# A nanobody on the helical face of VF_2212

The binder covers a largely helical surface of the UPF0102 protein VF_2212, where leucine, phenylalanine and methionine form a hydrophobic patch bordered by charged side chains and loops. All structures and binding outcomes described here are computed predictions, and none has been measured.

Target sequence: MEKKQNKRAKGEFYELMAQRYLEQHQLTFIARNFQSKTGELDLIMRDQDSFVFVEVKYRNTSNFGSAQEMVTWQKQRKLQRTALFWLMKNKLSVEHTSFRFDVVAIHAQGKEINWIKNAIVEG

Starting nanobody: EVQLVESGGGLVQPGRSLTLSCAASGSTVGDDDFGWYRQAPGKQRELVAAILGEGTHQADSVKGRFTISRDNAKNSIYLQMNSLRPEDTALYYCARIRIGRLKLKYWGQGTQVTVSS

Numbering is sequential along each chain and follows no antibody scheme. Residues belong to the binder unless identified as the target's.

In the starting design, Leu47 of the framework and Ala50, Leu52 and His57 of the CDR2 loop together cover target Leu84, Phe85 and Met88. Ile97 and Ile99 of CDR3 also reach target Leu84. Asp33 of CDR1 forms a salt bridge with target Arg81, and Asp60 forms one with target Lys91. Each variant is made from the best design so far and compared with it.

## The helical face and the loops over it

The first variant changes His57 to Lys, Ile99 to Leu, Lys103 to Pro and Lys105 to Tyr. His57 rests on target Phe85 and Met88, and Ile99 on target Gln80, Leu84 and Phe99; the lysines make little or no contact. The variant is predicted to bind far worse. No reliable pose emerges, so the cause is uncertain, although proline could distort CDR3.

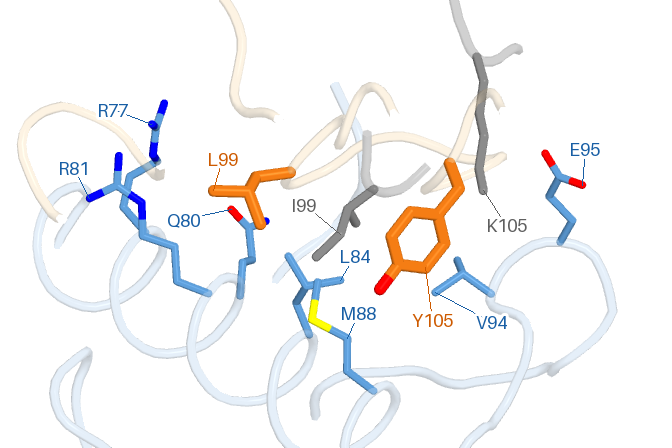
Ile99 to Leu and Lys105 to Tyr, with old side chains gray, new ones orange, and target residues, including Gln80, Leu84 and Val94, blue. Each close-up shows one of several predicted models, with close polar atoms joined by dashes; the text goes by what most predictions agree on, which may be fewer bonds.

The next variant takes Gly53 to Phe, Ile97 to Phe and Lys105 to Glu. Gly53 grazes target Arg81, Ile97 lies against target Leu84, and Lys105 has no steady partner. It is expected to bind less avidly than the best design so far. Its placement is uncertain, and the new rings may be too bulky to fit.

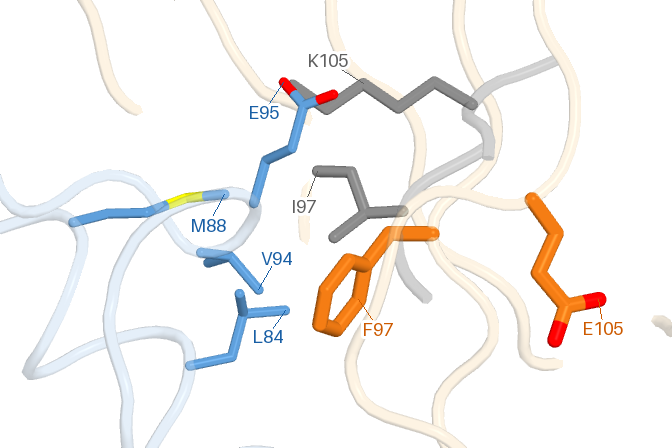
Ile97 to Phe and Lys105 to Glu, with target Leu84, Met88, Val94 and Glu95.

Asp33 to Tyr, Glu54 to Arg, Arg98 to Tyr and Gly100 to Arg come together. Of the old residues, only Asp33 has a substantial contact, with target Arg81. In the prediction, these mutations render the binder far less sticky. There is no dependable pose, but removing acids and raising the positive charge plausibly suits this basic surface poorly.

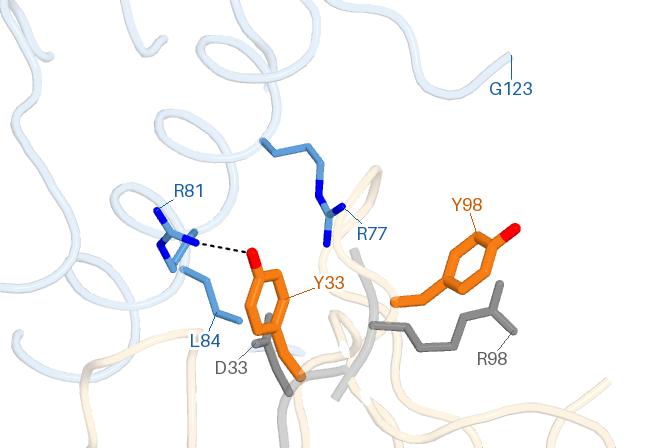
Asp33 to Tyr and Arg98 to Tyr, with target Arg77, Arg81, Leu84 and Gly123.

Ile99 to Val shortens the side chain lying on target Gln80, Leu84 and Phe99, while Lys103 to Phe replaces one that skims target Val94, Glu95 and Thr97. The variant is modelled as neither a stronger nor a weaker binder and is set aside. Val99 keeps the same partners, and Phe103 settles against target Val94 and Glu95. Ile97 loses target Leu84, so gain and loss may cancel.

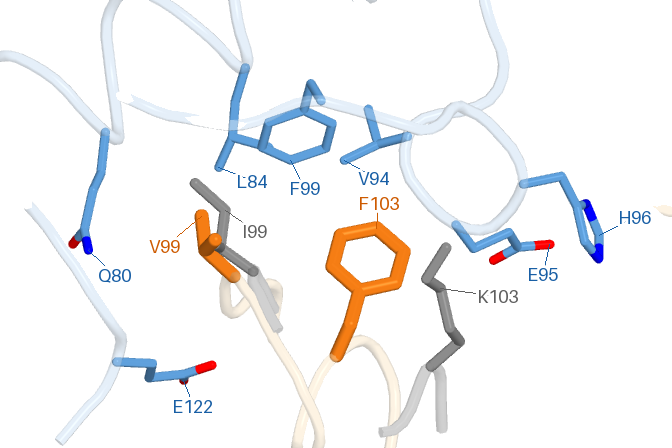
Ile99 to Val and Lys103 to Phe, with target Gln80, Leu84, Val94, Glu95 and Phe99.

## The patch around target Met88

His57 to Tyr and Ile97 to Trp enlarge residues on the hydrophobic patch, the first on target Phe85 and Met88, the second on target Leu84. Predicted binding is about the same, and neither mutation is kept. Tyr57 adds a hydrogen bond to the backbone of target Met88, and Trp97 also reaches that methionine. Ile99, however, trades its former partners for target Arg77, which may offset the additions.

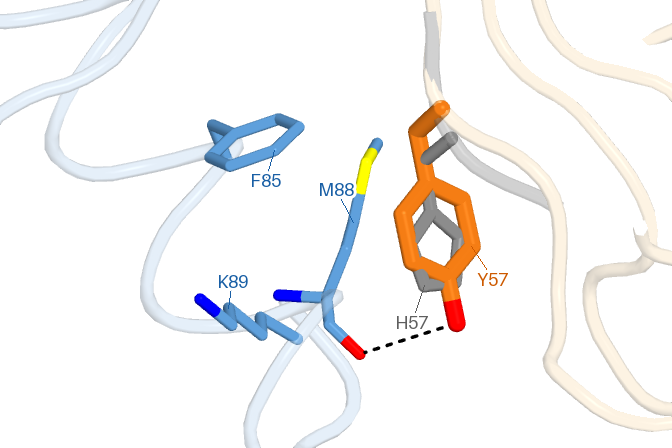
His57 to Tyr, with target Phe85, Met88 and Lys89.

Another variant combines Glu54 to Ser, His57 to Leu and Arg98 to Asn. His57 sits on the patch, Arg98 brushes target Gly123, and Glu54 has no steady contact. The variant is expected to bind far less avidly. It cannot be placed with confidence; possibly leucine matches target Phe85 and Met88 less well than a flat histidine or tyrosine ring.

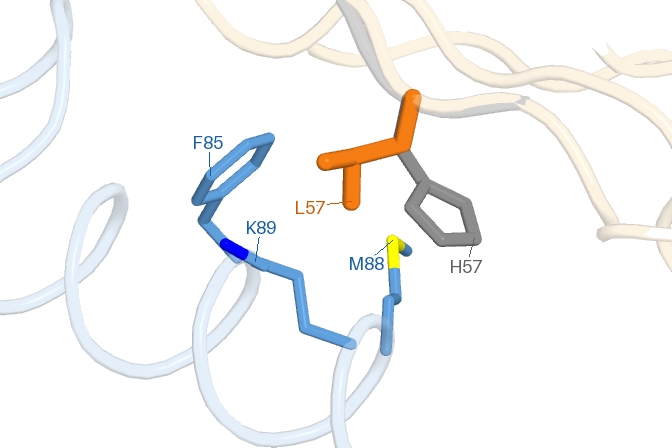
His57 to Leu, laid onto the earlier design's pose, with target Phe85, Met88 and Lys89.

Asp33 to Gly, His57 to Arg, Ile99 to Asp and Gly100 to Leu alter the salt bridge to target Arg81, packing on the patch, and a glancing contact with target Glu122. Together they make the binder far less sticky in the prediction. No clear pose results. Burying aspartate in place of isoleucine is probably costly, since a charge must shed its water, but any of the mutations could contribute.

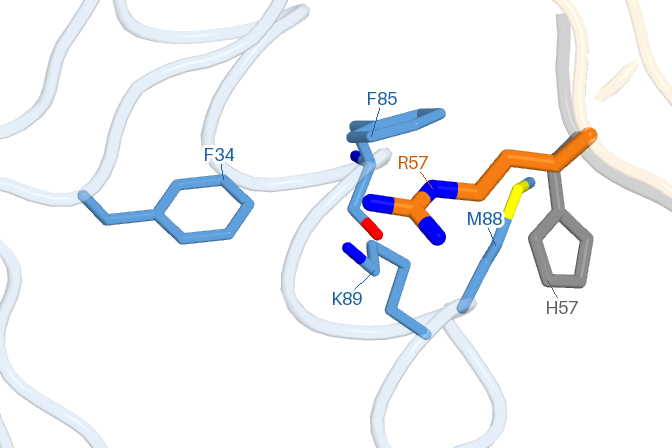
His57 to Arg, laid onto the earlier design's pose, with target Phe34, Phe85, Met88 and Lys89.

Leu52 to Asp comes with Ile97 to Leu and Lys105 to Asp. Leu52 spans target Leu84, Phe85 and Met88, Ile97 shares the first of these, and Lys105 lacks a partner. This variant is computed to be much the weaker binder. Its pose is unresolved, and a carboxylate at the centre of the hydrophobic patch is a likely cause.

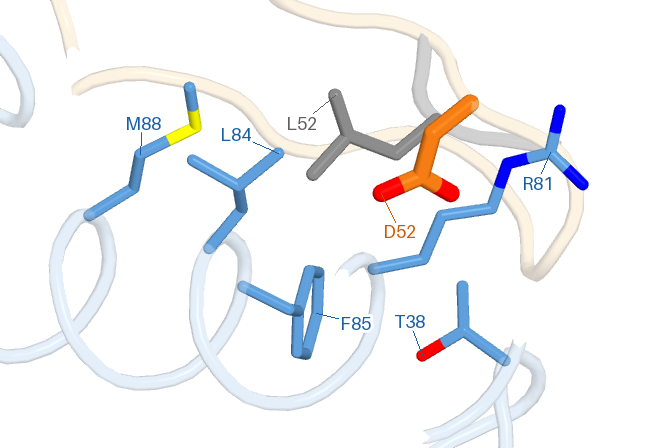
Leu52 to Asp, laid onto the earlier design's pose, with target Leu84, Phe85 and Met88.

## CDR3 beside target Gln80

Still on the starting design, Glu54 to Asp shortens a residue without steady contacts, and Arg98 to Gly removes a side chain that grazes target Gly123. The variant is predicted to bind better and becomes the best design so far. Asp54 only brushes target Lys37, Gly98 skims target Leu84 and Val94, and Ile97 loses its packing on that leucine. These contacts do not explain the gain, though glycine may let CDR3 bend more comfortably.

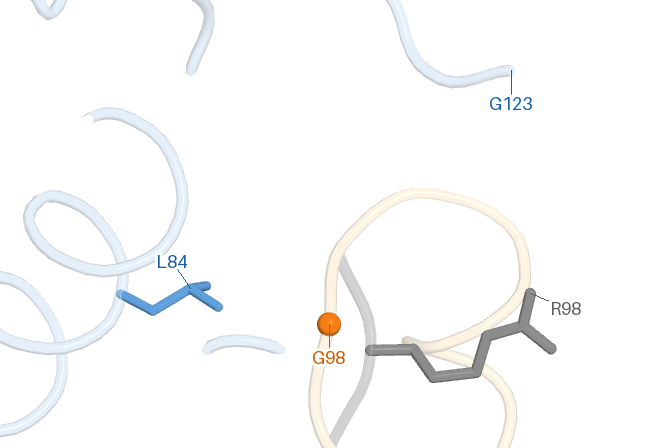
Arg98 to Gly, with target Leu84 and Gly123.

Gly98 to Asn, Ile99 to Leu, Arg101 to Ser and Lys103 to Arg follow. Ile99 now lies against target Gln80, Leu84, Phe99 and Glu122, while the other three touch the target lightly. The variant is expected to bind far less avidly than the best design so far. Leu99 meets target Gln80 and Arg81, Asn98 and Arg103 find no steady partners, and Ile97 leaves target Met88, suggesting a loop that has loosened its hold.

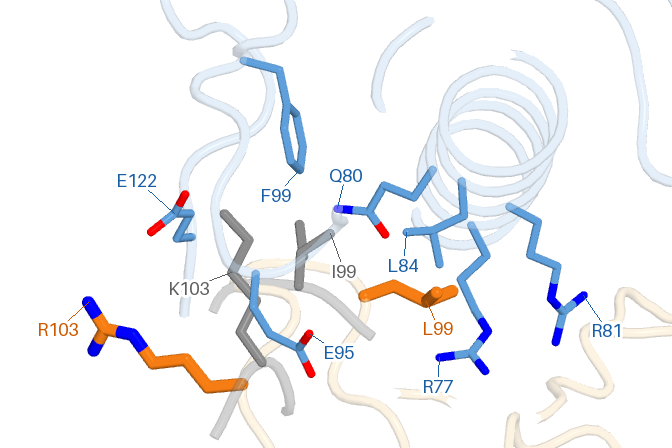
Ile99 to Leu and Lys103 to Arg, with target Gln80, Arg81, Leu84, Glu95 and Phe99.

A related variant has Ile99 to Leu, Arg101 to Ser and Lys103 to Leu. Ile99 begins with those same partners, Arg101 skims target Glu122 and Gly123, and Lys103 brushes the surface around target Val94 and Phe99. The mutations render the modelled binder stickier, and all are carried forward.

Leu103 nestles against target Leu84, Val94 and Phe99, while Leu99 lies on target Trp73, Gln76, Arg77 and Gln80. The Gly98 and Gly100 backbones hydrogen-bond to target Gln80, and Arg45 pairs with target Glu95. This variant differs from the previous one only at positions 98 and 103, which points to glycine's flexibility, leucine's hydrophobic packing, or both.

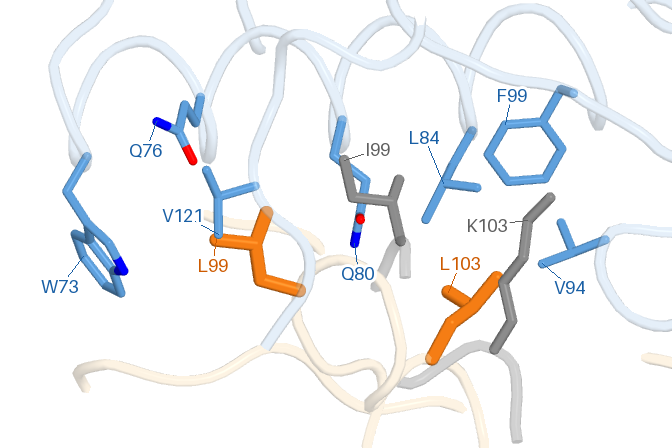
Ile99 to Leu and Lys103 to Leu, with the old binder laid onto the new pose beside target Trp73, Gln80, Leu84 and Val94.

Ile97 to Ser and Leu99 to Gln make two CDR3 side chains polar. Ile97 now only grazes target Gln80 and Leu84, whereas Leu99 covers the stretch from target Trp73 to Gln80. The variant is predicted to be the weaker binder by a wide margin. No trustworthy pose is available, but the loop probably needs hydrophobic bulk at one or both positions.

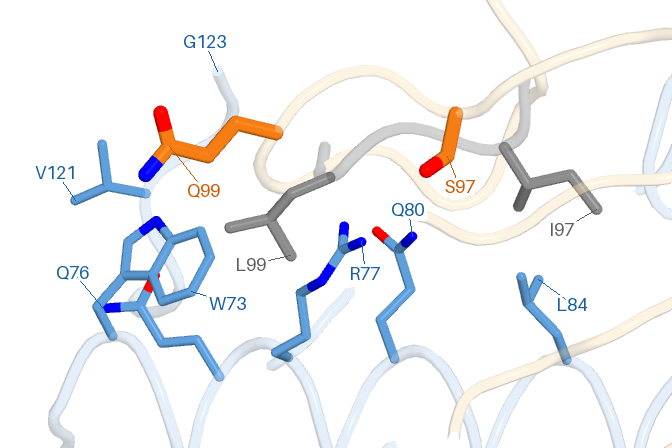
Leu99 to Gln and Ile97 to Ser, laid onto the earlier design's pose, with target Trp73, Gln80 and Leu84.

## CDR2 and CDR3 on either side of the patch

Asp54 to Glu and Gly55 to Asp change residues that lightly touch target Lys37 and Thr38, and Leu99 to Ile changes the one beside target Trp73 and Gln80. Computed binding is about the same, so the variant is not kept. Asp55 hydrogen-bonds to target Ser36, Thr38 and the backbone of that loop. Meanwhile Asp33 loses a salt bridge to target Arg77, and the CDR3 glycines lose their bonds to target Gln80, perhaps balancing the gain.

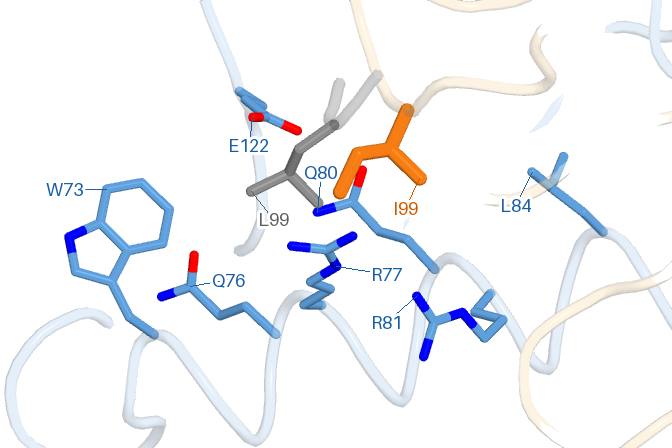
Leu99 to Ile, with target Trp73, Arg77, Gln80 and Glu122.

His57 to Leu, Ile97 to Leu, Gly98 to Ser and Ser101 to Thr come next. His57 rests on target Phe85 and Met88, the Gly98 backbone bonds to target Gln80, and the others make faint contacts. The variant is expected to bind far less avidly. Without a reliable pose the cause stays open, although Leu57 and the loss of Gly98 have each accompanied a large predicted drop before.

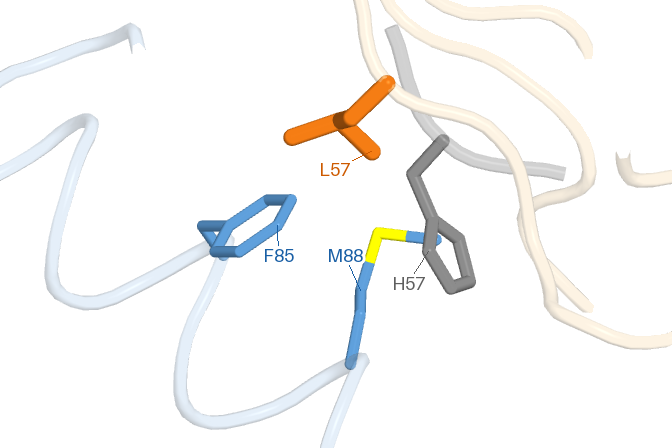
His57 to Leu, with target Phe85 and Met88.

Asp54 to Glu and Gly55 to Asp, at the light contacts with target Lys37 and Thr38, now join Leu103 to Lys. Leu103 lies on target Leu84, Val94 and Phe99. This combination leaves the binder less sticky in the prediction. Asp55 again bonds to the target loop, and Lys103 keeps target Val94 and Phe99 but misses Leu84. That loss, with broken links to target Arg77 and Gln80, may outweigh the new bonds in this setting.

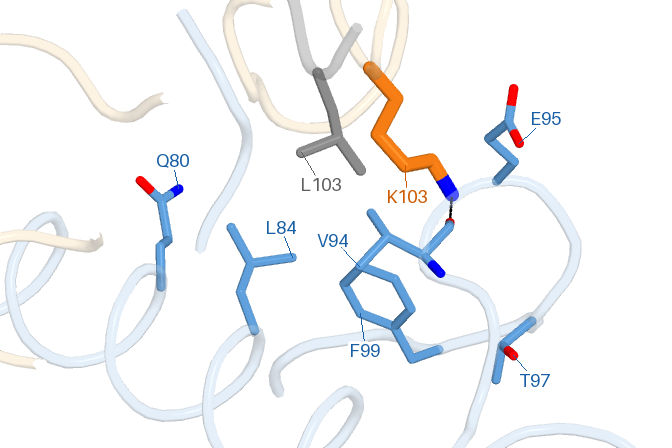
Leu103 to Lys, with target Leu84, Val94, Thr97 and Phe99.

Asp33 to Asn, Gly55 to Asp, Leu99 to Ile and Leu103 to Lys form the next variant. Asp33 pairs with target Arg77 and Arg81, Gly55 grazes target Thr38, and the leucines lie by target Trp73 and Leu84, respectively. The variant is predicted to be the stronger binder and becomes the best design so far.

Asn33 gives up the salt bridges, while Asp55 bonds to the target's Ser36–Thr38 loop. Ile99 tucks among target Gln80, Phe99, Phe101 and Ile120 through Gly123, making a backbone hydrogen bond to the last. Lys103 bonds to the backbone of target Val94 and Thr97. Since Asp55, Ile99 and Lys103 have each been introduced without benefit, the gain probably depends on the combination, which may let both loops engage at once.

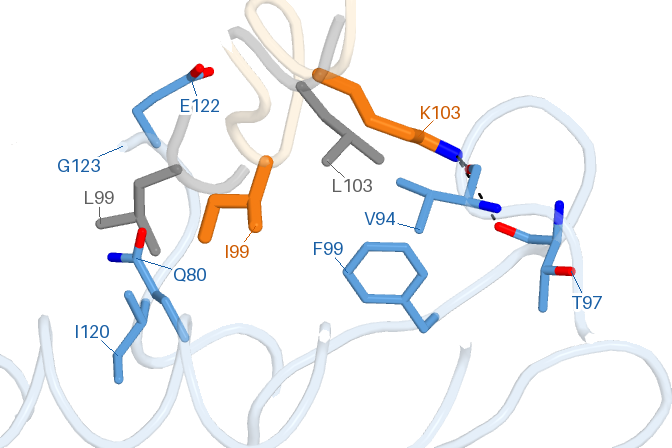
Leu99 to Ile and Leu103 to Lys, with the old binder laid onto the new pose beside target Val94, Phe99, Ile120 and Gly123.

## The rims at target Thr38 and Glu122

Gly53 to Thr adds a side chain where the binder skims target Thr38 and Arg81, and Ile97 to Val trims one on target Leu84. The variant is predicted to bind worse. Thr53 hydrogen-bonds to target Arg81 and Val97 additionally reaches target Val94, but the Leu52 and Asp54 backbones lose their bonds to target Thr38. The close backbone fit may be worth more than the added contacts.

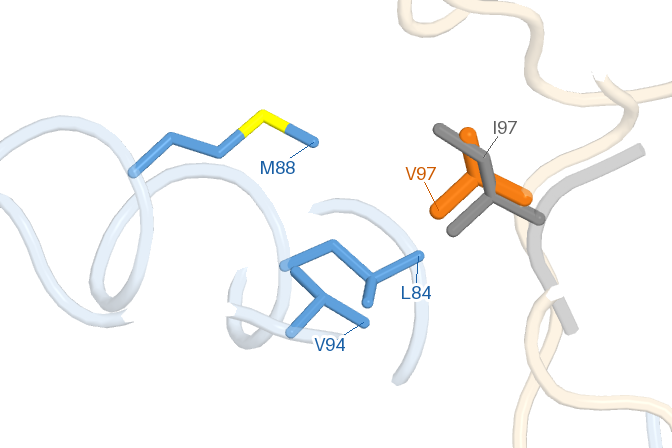
Ile97 to Val, with target Leu84, Met88 and Val94.

Asp55 to Asn, His57 to Ile, Ile99 to Leu and Ser101 to Tyr alter contacts with the target's Ser36–Thr38 loop, Met88, Phe99 region and Glu122, respectively. The variant is expected to bind less avidly. Ile57 touches more of the helix, but Asn55 hydrogen-bonds only to target Ser36, Leu99 loses the packing along target Ile120 to Gly123, and Tyr101 merely grazes target Glu122. A looser fit at both rims is the likely reason.

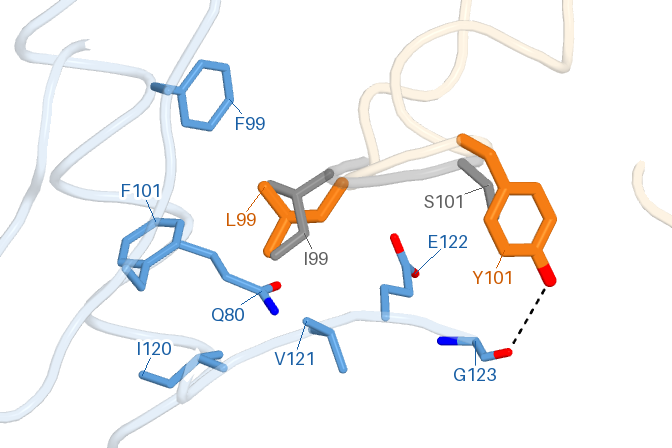
Ile99 to Leu and Ser101 to Tyr, with target Phe99, Phe101, Ile120 and Glu122.

Gly30 to Asp, Asp54 to Ser, Gly100 to Val and Ser101 to Asn come together. Gly30 brushes target Arg77, and Gly100 target Val121 and Glu122; Asp54 engages target Lys37 and Thr38, and Ser101 bonds to target Glu122. The mutations make the modelled binder far less sticky. Val100 meets target Val121, but Ser54 scarcely reaches the target, and Asp30 and Asn101 have no steady partners. Lost hydrogen bonds to target Thr38, Glu122 and Gly123 may account for the drop.

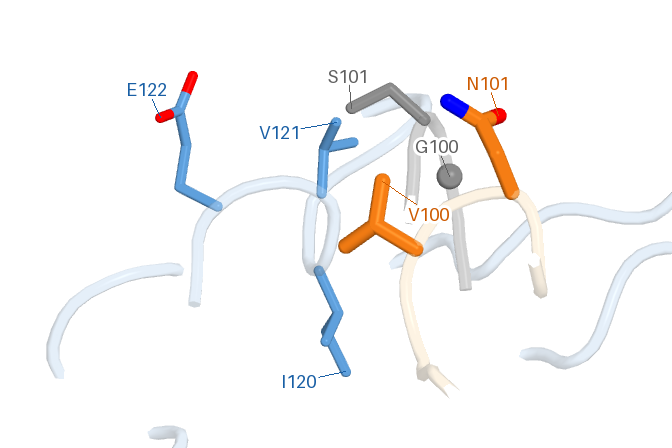
Gly100 to Val and Ser101 to Asn, with target Ile120, Val121 and Glu122.

## The whole interface

The best design overall carries Asp33 to Asn, Glu54 to Asp, Gly55 to Asp, Arg98 to Gly and Arg101 to Ser. It is predicted to bind far better than the starting nanobody, with a confidently modelled interface.

Final sequence: EVQLVESGGGLVQPGRSLTLSCAASGSTVGDDNFGWYRQAPGKQRELVAAILGDDTHQADSVKGRFTISRDNAKNSIYLQMNSLRPEDTALYYCARIGIGSLKLKYWGQGTQVTVSS

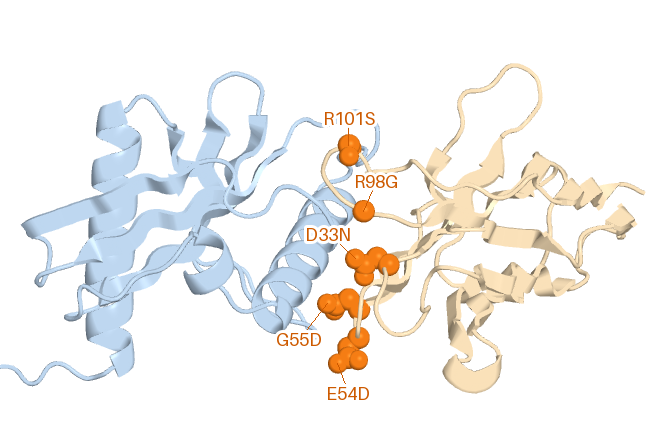
The final complex, with the target pale blue, the binder pale orange, and side chains that differ from the start as orange spheres.

The predictions favor a hydrophobic centre, with Leu47, Ala50, Leu52 and Ile97 covering target Leu84, Phe85 and Met88, and a histidine or tyrosine ring at position 57. Salt bridges surround it, from Asp31, Arg45 and Asp60 to target Arg77, Glu95 and Lys91, respectively.

At one rim, they favor Gly53, Asp54 and Asp55, a turn that offers backbone and carboxylate hydrogen bonds to the target's Ser36–Thr38 loop. At the other, they favor a flexible Gly98, a branched hydrophobic Ile99 against target Phe99 and Phe101, and a small polar Ser101 bonding to target Glu122. Lys103 supplies both packing and hydrogen bonds near target Val94. Leucine can serve at 99 and 103 in a different loop arrangement, so these positions are best judged together.

The predictions disfavor variants with charged or polar residues at 52 and 99, leucine at 57, or side chains in place of the glycines at 53, 98 and 100. Each of these mutations comes with others, so its individual cost is an inference. Across the series, added contacts often bring no predicted gain when they displace existing packing or backbone hydrogen bonds.